The target is a putative toxin component of a toxin-antitoxin system, from the PIN family, found in Nevskia.

Target sequence: MSALYVIDTNVVVSALLTANPDSPPVVILQRMLGGELRYLLSTDLLAEYRSVLLRPRLMRKHGLDETELDELLTEIAANGTHREPQSSPPSPDPNDAHLLALLDCEPRAVLVSGDELTLYAVTPRSRSMTPRELVEHLGANG

Starting nanobody, numbered sequentially along the chain: DVQLQESGGGLVQAGGSLRLSCAASGSDQYFSSIGWWRQAPGKEREFVARILFGISTTLADSVKGRFTISIDSAENTLALQMNRLKPEDTAVYYCFAKGGGEYWGQGTQVTVSS

This is the structural model for those sequences.
Amino acid sequence: MSALYVIDTNVVVSALLTANPDSPPVVILQRMLGGELRYLLSTDLLAEYRSVLLRPRLMRKHGLDETELDELLTEIAANGTHREPQSSPPSPDPNDAHLLALLDCEPRAVLVSGDELTLYAVTPRSRSMTPRELVEHLGANG
Amino acid sequence: DVQLQESGGGLVQAGGSLRLSCAASGSDQYFSSIGWWRQAPGKEREFVARILFGISTTLADSVKGRFTISIDSAENTLALQMNRLKPEDTAVYYCFAKGGGEYWGQGTQVTVSS
């Protein structure tokens, strides 16, 4: 049974900012772009990816222009599984509400995040993992 | 310091093919964007093709279906396969990379005769 993932924005950000091509966020991003990972998207999550990556400080760091970012996000959107949750469970942090909503509407989904606070605040550890854990899982099954 | 070197340019008849290569030296730099631009005499440089993160490819509309961009893992080089060449493809072709900076190659001449 193939798992469904929710890729937190910080994983995509980390992939664009790192100099290490072997880092787990880069591997995950490459799997998303290649259509080799099953992940969920909502309008809110995709909008967050774009909003965060267009912040001026981040644009100066990753070096991609808006056209390149939109090409990247179009590919991510094309390879993802779209869901629009109708409601969101209560969340201590309103900024995480869209992640919790996705996880709630797809009970088999697993959150992937490099932010330990998000991992503990949004979902139990049985439904979350780090980017390194995901890459190790993919290598064992691949 | 990163240096990019193109090869594979030359003279070819219309309808023919060429394969350009670009090798990077001087660093094990990770490049988030690598690709090709070209400049015809008296014109501005124009985008030809790029690969983002080694996976996501984009080609200019004028070359779609004729050109293919790829990374040759055995040679660790960027390649541009150019098929069904037209005289309008005549230009100096430049390798371009982003990652910790912006880097340009010296260029290789492609001339397509009718």

All structures and binding outcomes here came from computer prediction, not measurement.

Incorporating S56->L in the nanobody's CDR2 boosted predicted affinity. The serine had only grazed the target's E75, whereas leucine rested against both E71 and E75, probably using the nonpolar stems of these glutamates as a surface. The substitution was kept.

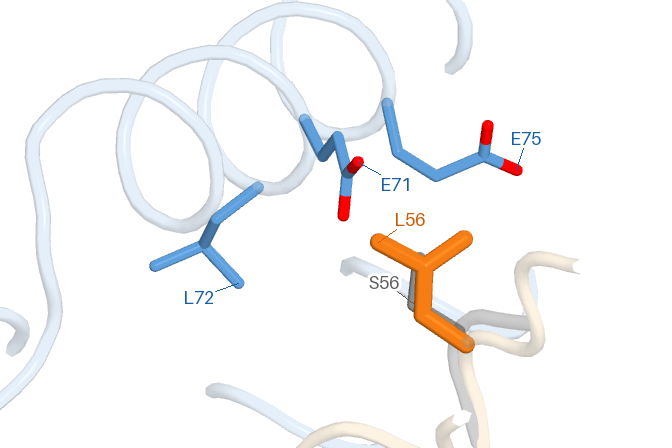
S56->L beside target E71, L72 and E75, with the old side chain in gray, the new one in orange and target residues in blue. In every panel, a dashed line is a polar contact in that particular model; a bond that most other predictions lack is treated as absent in the text.

Introducing Y30->F + L56->D brought a decline in predicted binding, and the pair was dropped. In CDR1, phenylalanine kept the tyrosine's contacts with target A19 and P21 and added V26. Aspartate, however, put a negative charge near target E71 and E75, and the binder's F53 lost touch with target L72. Repulsion is a plausible cause, though this step did not separate the substitutions.

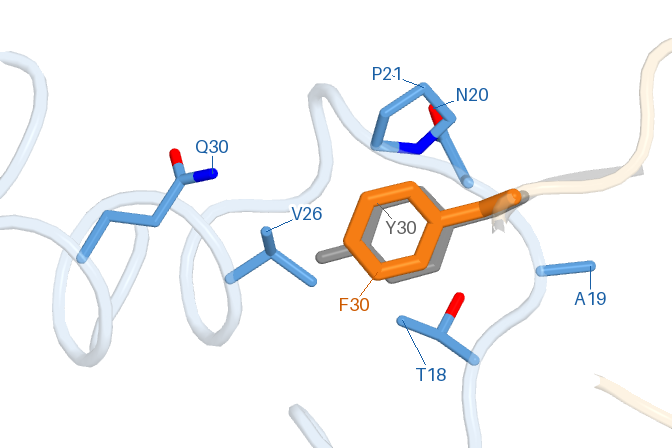
Y30->F near target A19, P21 and V26.

With I55->V in CDR2, the binder's modelled hold tightened greatly. Valine touched the same target residues as isoleucine, Q30 and L33, but its neighbors gained: F53 reached target L64, and L56 reached target L33. The smaller side chain may have let the loop settle more snugly. It joined L56 in the best design so far.

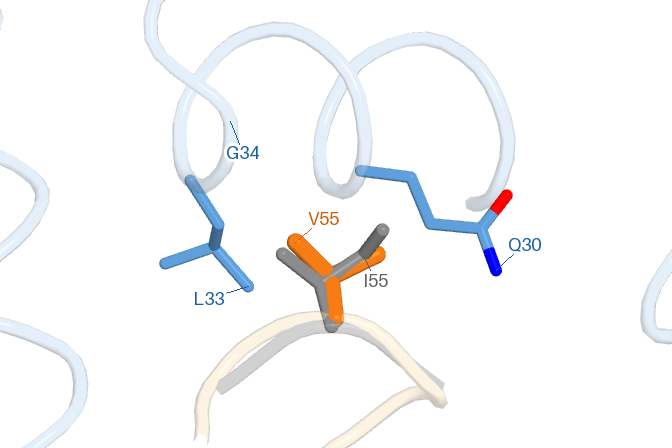
I55->V beside target Q30, L33 and G34.

Adding Q29->T + S32->A in CDR1 raised predicted affinity, and both were carried forward. Position 29 had no lasting contact with the target before or after, and alanine gave up the serine's faint brush with target H62 and L64. The contacts do not explain the gain, and neither substitution can be credited alone.

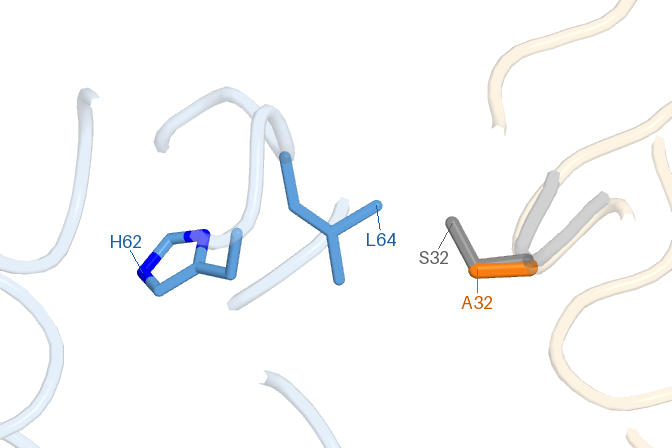
S32->A near target H62 and L64.

The next step, F53->R, produced a steep fall in predicted binding. This CDR2 phenylalanine had nestled among target L16, L29, L33, L64 and L72, with a backbone hydrogen bond to Q30. Arginine instead lay against L16, H62 and L64 and hydrogen-bonded to the backbones of L16 and H62. The nanobody shifted, making some new contacts but losing others, including the hydrogen bond from its S33 to target E68. A charged group seems poorly suited to this cluster of leucines, and F53 stayed.

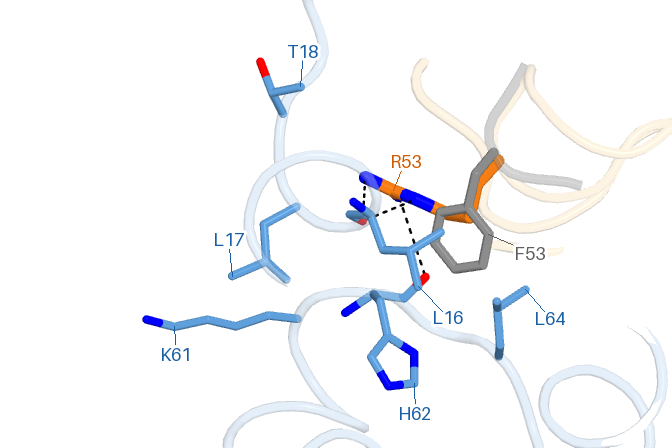
F53->R near target L16, H62 and L64, with the old binder laid onto the new pose.

With L52->W in CDR2, the modelled grip loosened. Leucine had leaned on target E68, and tryptophan added L64, L72 and a hydrogen bond to E71. Yet the binder's S33 lost its hydrogen bond to E68, R50 no longer lay against E68, and F53 lost L64. The large ring apparently made its contacts at its neighbors' expense, so leucine remained.

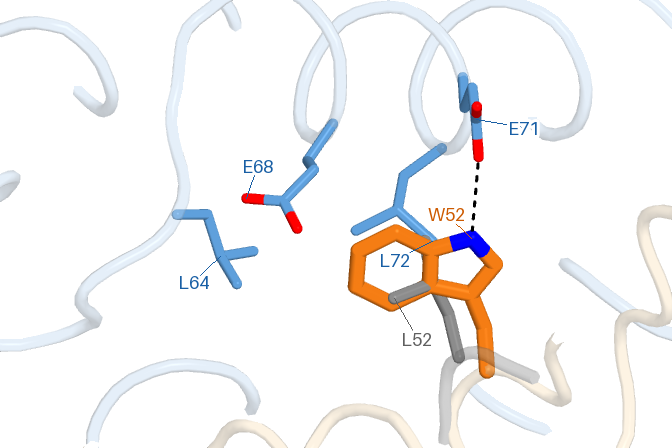
L52->W among target L64, E68, E71 and L72.

Incorporating Y30->L left predicted affinity about the same. Tyrosine had rested on target A19 and P21, while leucine touched P21 and V26 and formed a hydrogen bond between its backbone and that of A19. The binder's T29 gained contact with A19, and F53 lost target L64. An aromatic ring seemed dispensable here, but without a gain the best design so far kept Y30.

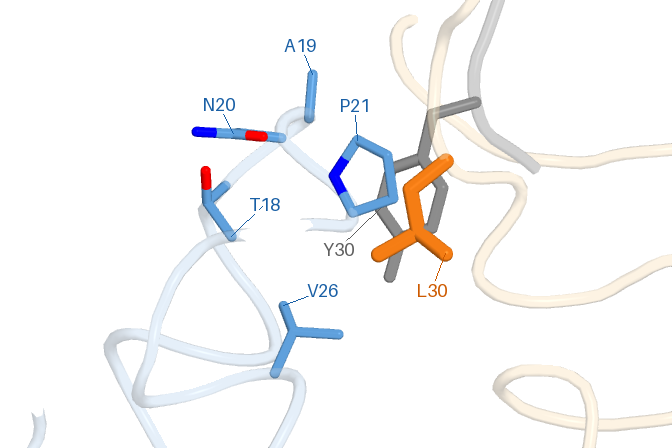
Y30->L near target A19, P21 and V26.

Introducing L52->W + K98->R gave a large decline in predicted binding, and neither was retained. Tryptophan made the same contacts as before, again with the S33 hydrogen bond missing, and L56 lost target E71. In CDR3, K98 had formed salt bridges with target D65 and E68 and a hydrogen bond to the backbone of G63. Arginine preserved the E68 and G63 bonds and touched L64, but lost D65. Since the pair fared worse than tryptophan alone, lysine probably fits this acidic spot better, at least alongside W52.

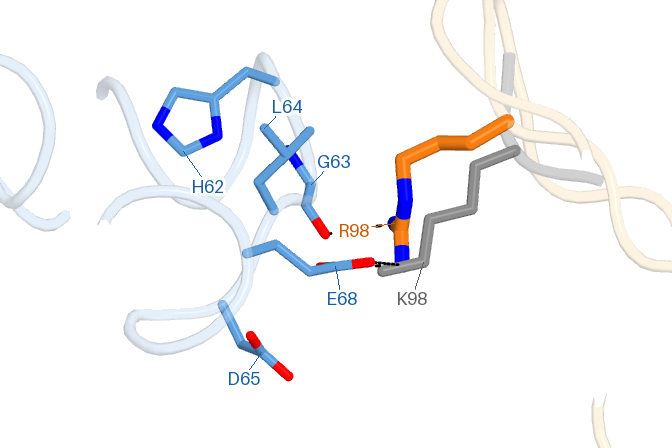
K98->R near target G63, L64, D65 and E68.

With S33->T in CDR1, the predicted hold weakened sharply. Serine had hydrogen-bonded to target E68, but threonine only skimmed E68 and L64. The binder's K98 also lost its D65 salt bridge and its close fit against E68. Threonine still has a hydroxyl, so its extra methyl group may have crowded this polar network. Serine stayed.

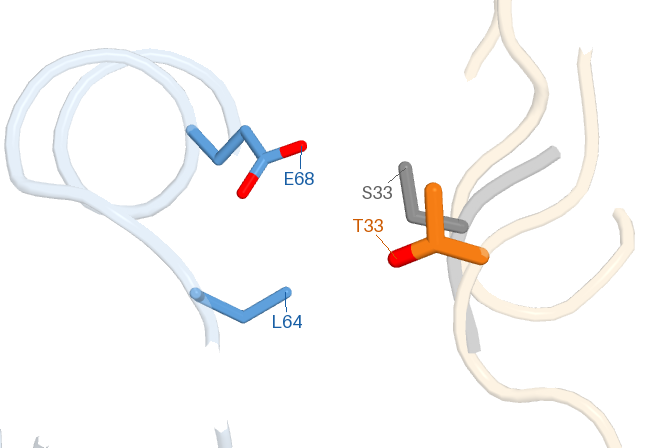
S33->T beside target L64 and E68.

Combining R50->F + F53->I in CDR2 reduced predicted affinity, and both were discarded. R50 had formed salt bridges with target E68 and E71, whereas phenylalanine could only lie against them and T67. Isoleucine at 53 kept target L29, L33 and the backbone bond to Q30, but no longer reached L16, L64 or L72. Other binder residues picked up those leucines, while hydrogen bonds from T58 to target E71 and K98 to target G63 disappeared. Either substitution could have been responsible.

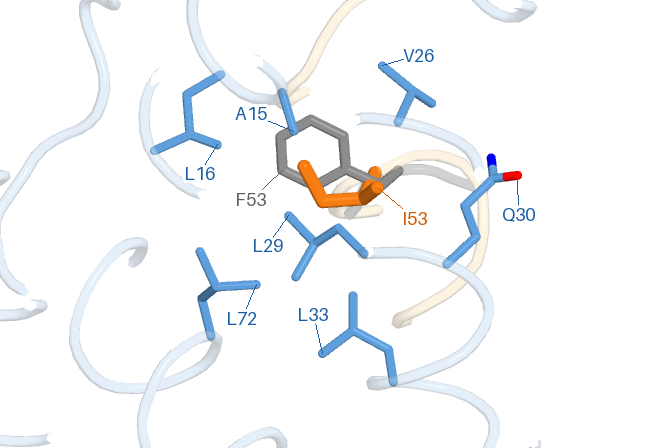
F53->I near target L16, L29, Q30, L33 and L72.

Introducing V55->T lowered predicted binding. Threonine is shaped much like valine, but it retained only target L33 and lost Q30. Swapping a methyl for a hydroxyl probably made a poorer match for this largely nonpolar contact, so valine remained.

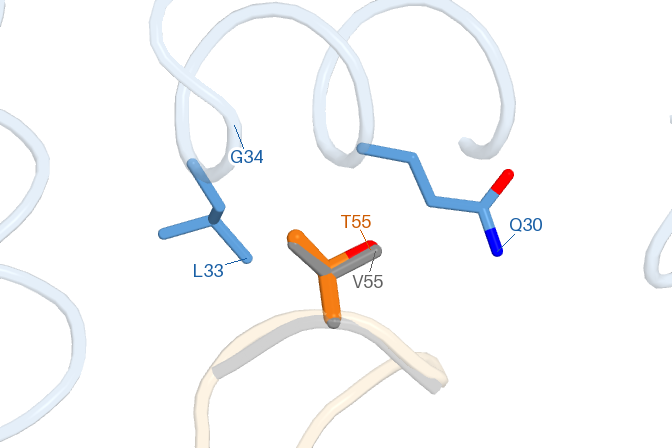
V55->T beside target Q30, L33 and G34.

With V55->P, the modelled hold loosened dramatically. Proline also kept target L33 and lost Q30, while the binder's L56 traded target E71 for L72 and F53 lost L64. Proline constrains the backbone and may have distorted CDR2, which would explain why it cost more than threonine. It was not kept.

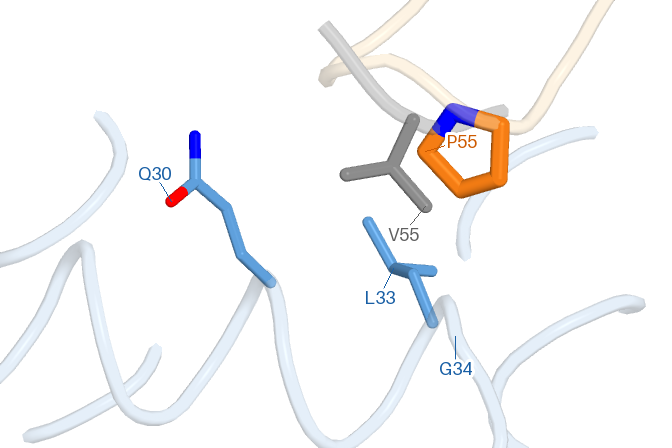
V55->P beside target Q30, L33 and G34.

Incorporating Y30->W + L56->K cut predicted affinity, leaving the best design so far unchanged. Tryptophan added target V26 to the tyrosine's A19 and P21. Lysine formed a salt bridge with target E75 but gave up the leucine's contacts with L33 and E71, and F53 exchanged target L64 for A15. The salt bridge may not have repaid the lost nonpolar contact, though tryptophan could share the blame.

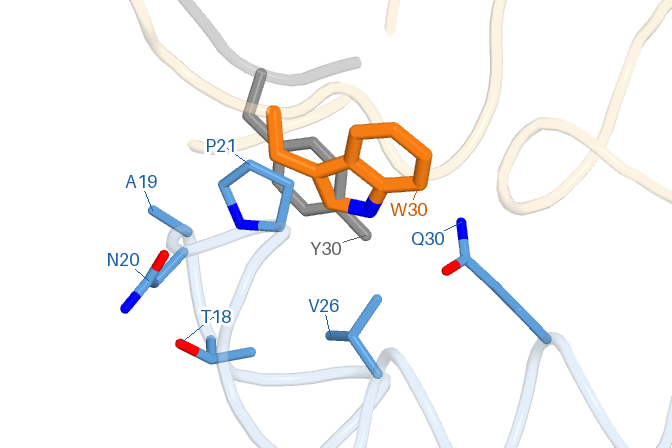
Y30->W near target A19, P21 and V26.

Introducing L56->N on its own caused a large drop in predicted binding. Asparagine touched target E75 but not L33 or E71, and F53 again lost target L64. As asparagine is close to leucine in size, the result suggests that nonpolar character matters here. L56 stayed.

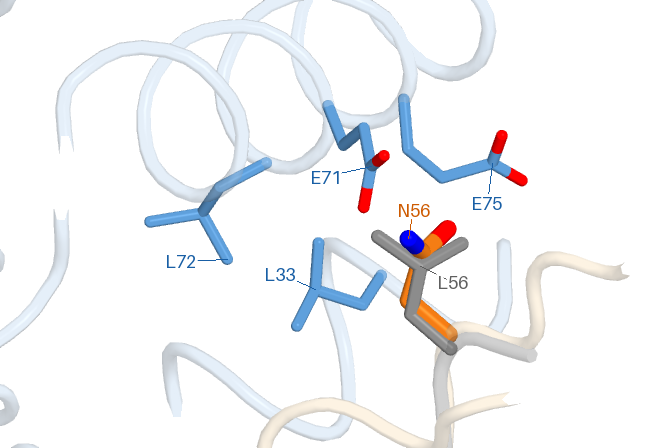
L56->N near target L33, E71, L72 and E75.

With L52->H + F53->R, the predicted hold fell away badly, and the pair was dropped. Leucine had rested on target E68 and phenylalanine in the leucine cluster, but the variant could not be placed reliably, so no new contacts could be read. Arginine had already fared poorly alone, and the histidine's share is unknown.

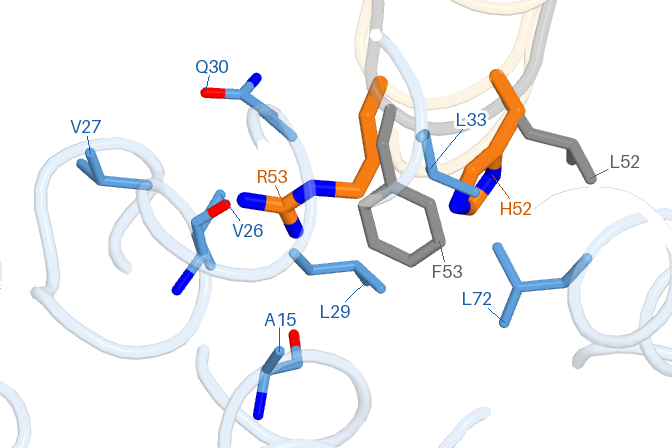
L52->H + F53->R near target L29, Q30, L33 and L72, with the variant laid onto the earlier design's pose.

The best design overall carried Q29->T + S32->A + I55->V + S56->L. It was predicted to bind far better than the starting nanobody, with a confidently modelled interface.

Final sequence: DVQLQESGGGLVQAGGSLRLSCAASGSDTYFASIGWWRQAPGKEREFVARILFGVLTTLADSVKGRFTISIDSAENTLALQMNRLKPEDTAVYYCFAKGGGEYWGQGTQVTVSS

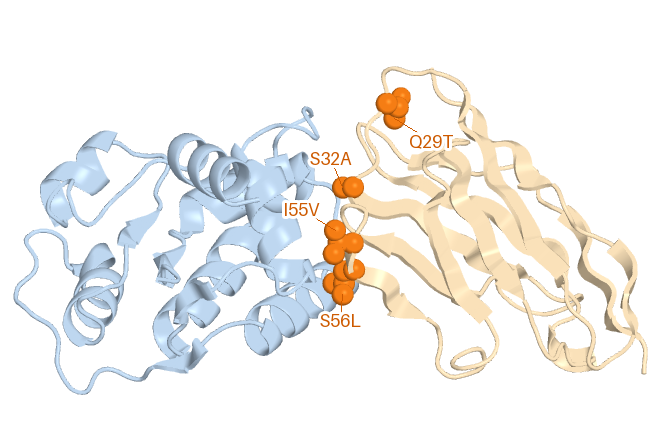
The final complex, with the target in pale blue, the binder in pale orange and side chains that differ from the start as orange spheres.

Against this target, the predictions favor a nonpolar CDR2 surface next to a closely fitted polar network. The binder's F53 supplies a broad hydrophobic ring for target L16, L29, L33, L64 and L72. Position 55 does best with a compact valine against target Q30 and L33, and position 56 with a leucine spanning target L33, E71 and E75.

On the target's acidic side, the favored design has a small serine at 33 bonding to E68, arginine at 50 pairing with E68 and E71, and lysine at 98 reaching D65, E68 and the G63 backbone. L52 rests on E68, and T58 hydrogen-bonds to E71. Binder position 30, by target A19 and P21, accepts tyrosine or leucine.

The predictions argue against arginine at 53, threonine or proline at 55, polar or probably charged residues at 56, and extra bulk at 33 or 52. They favor preserving the network around target E68 over adding contacts that disturb it.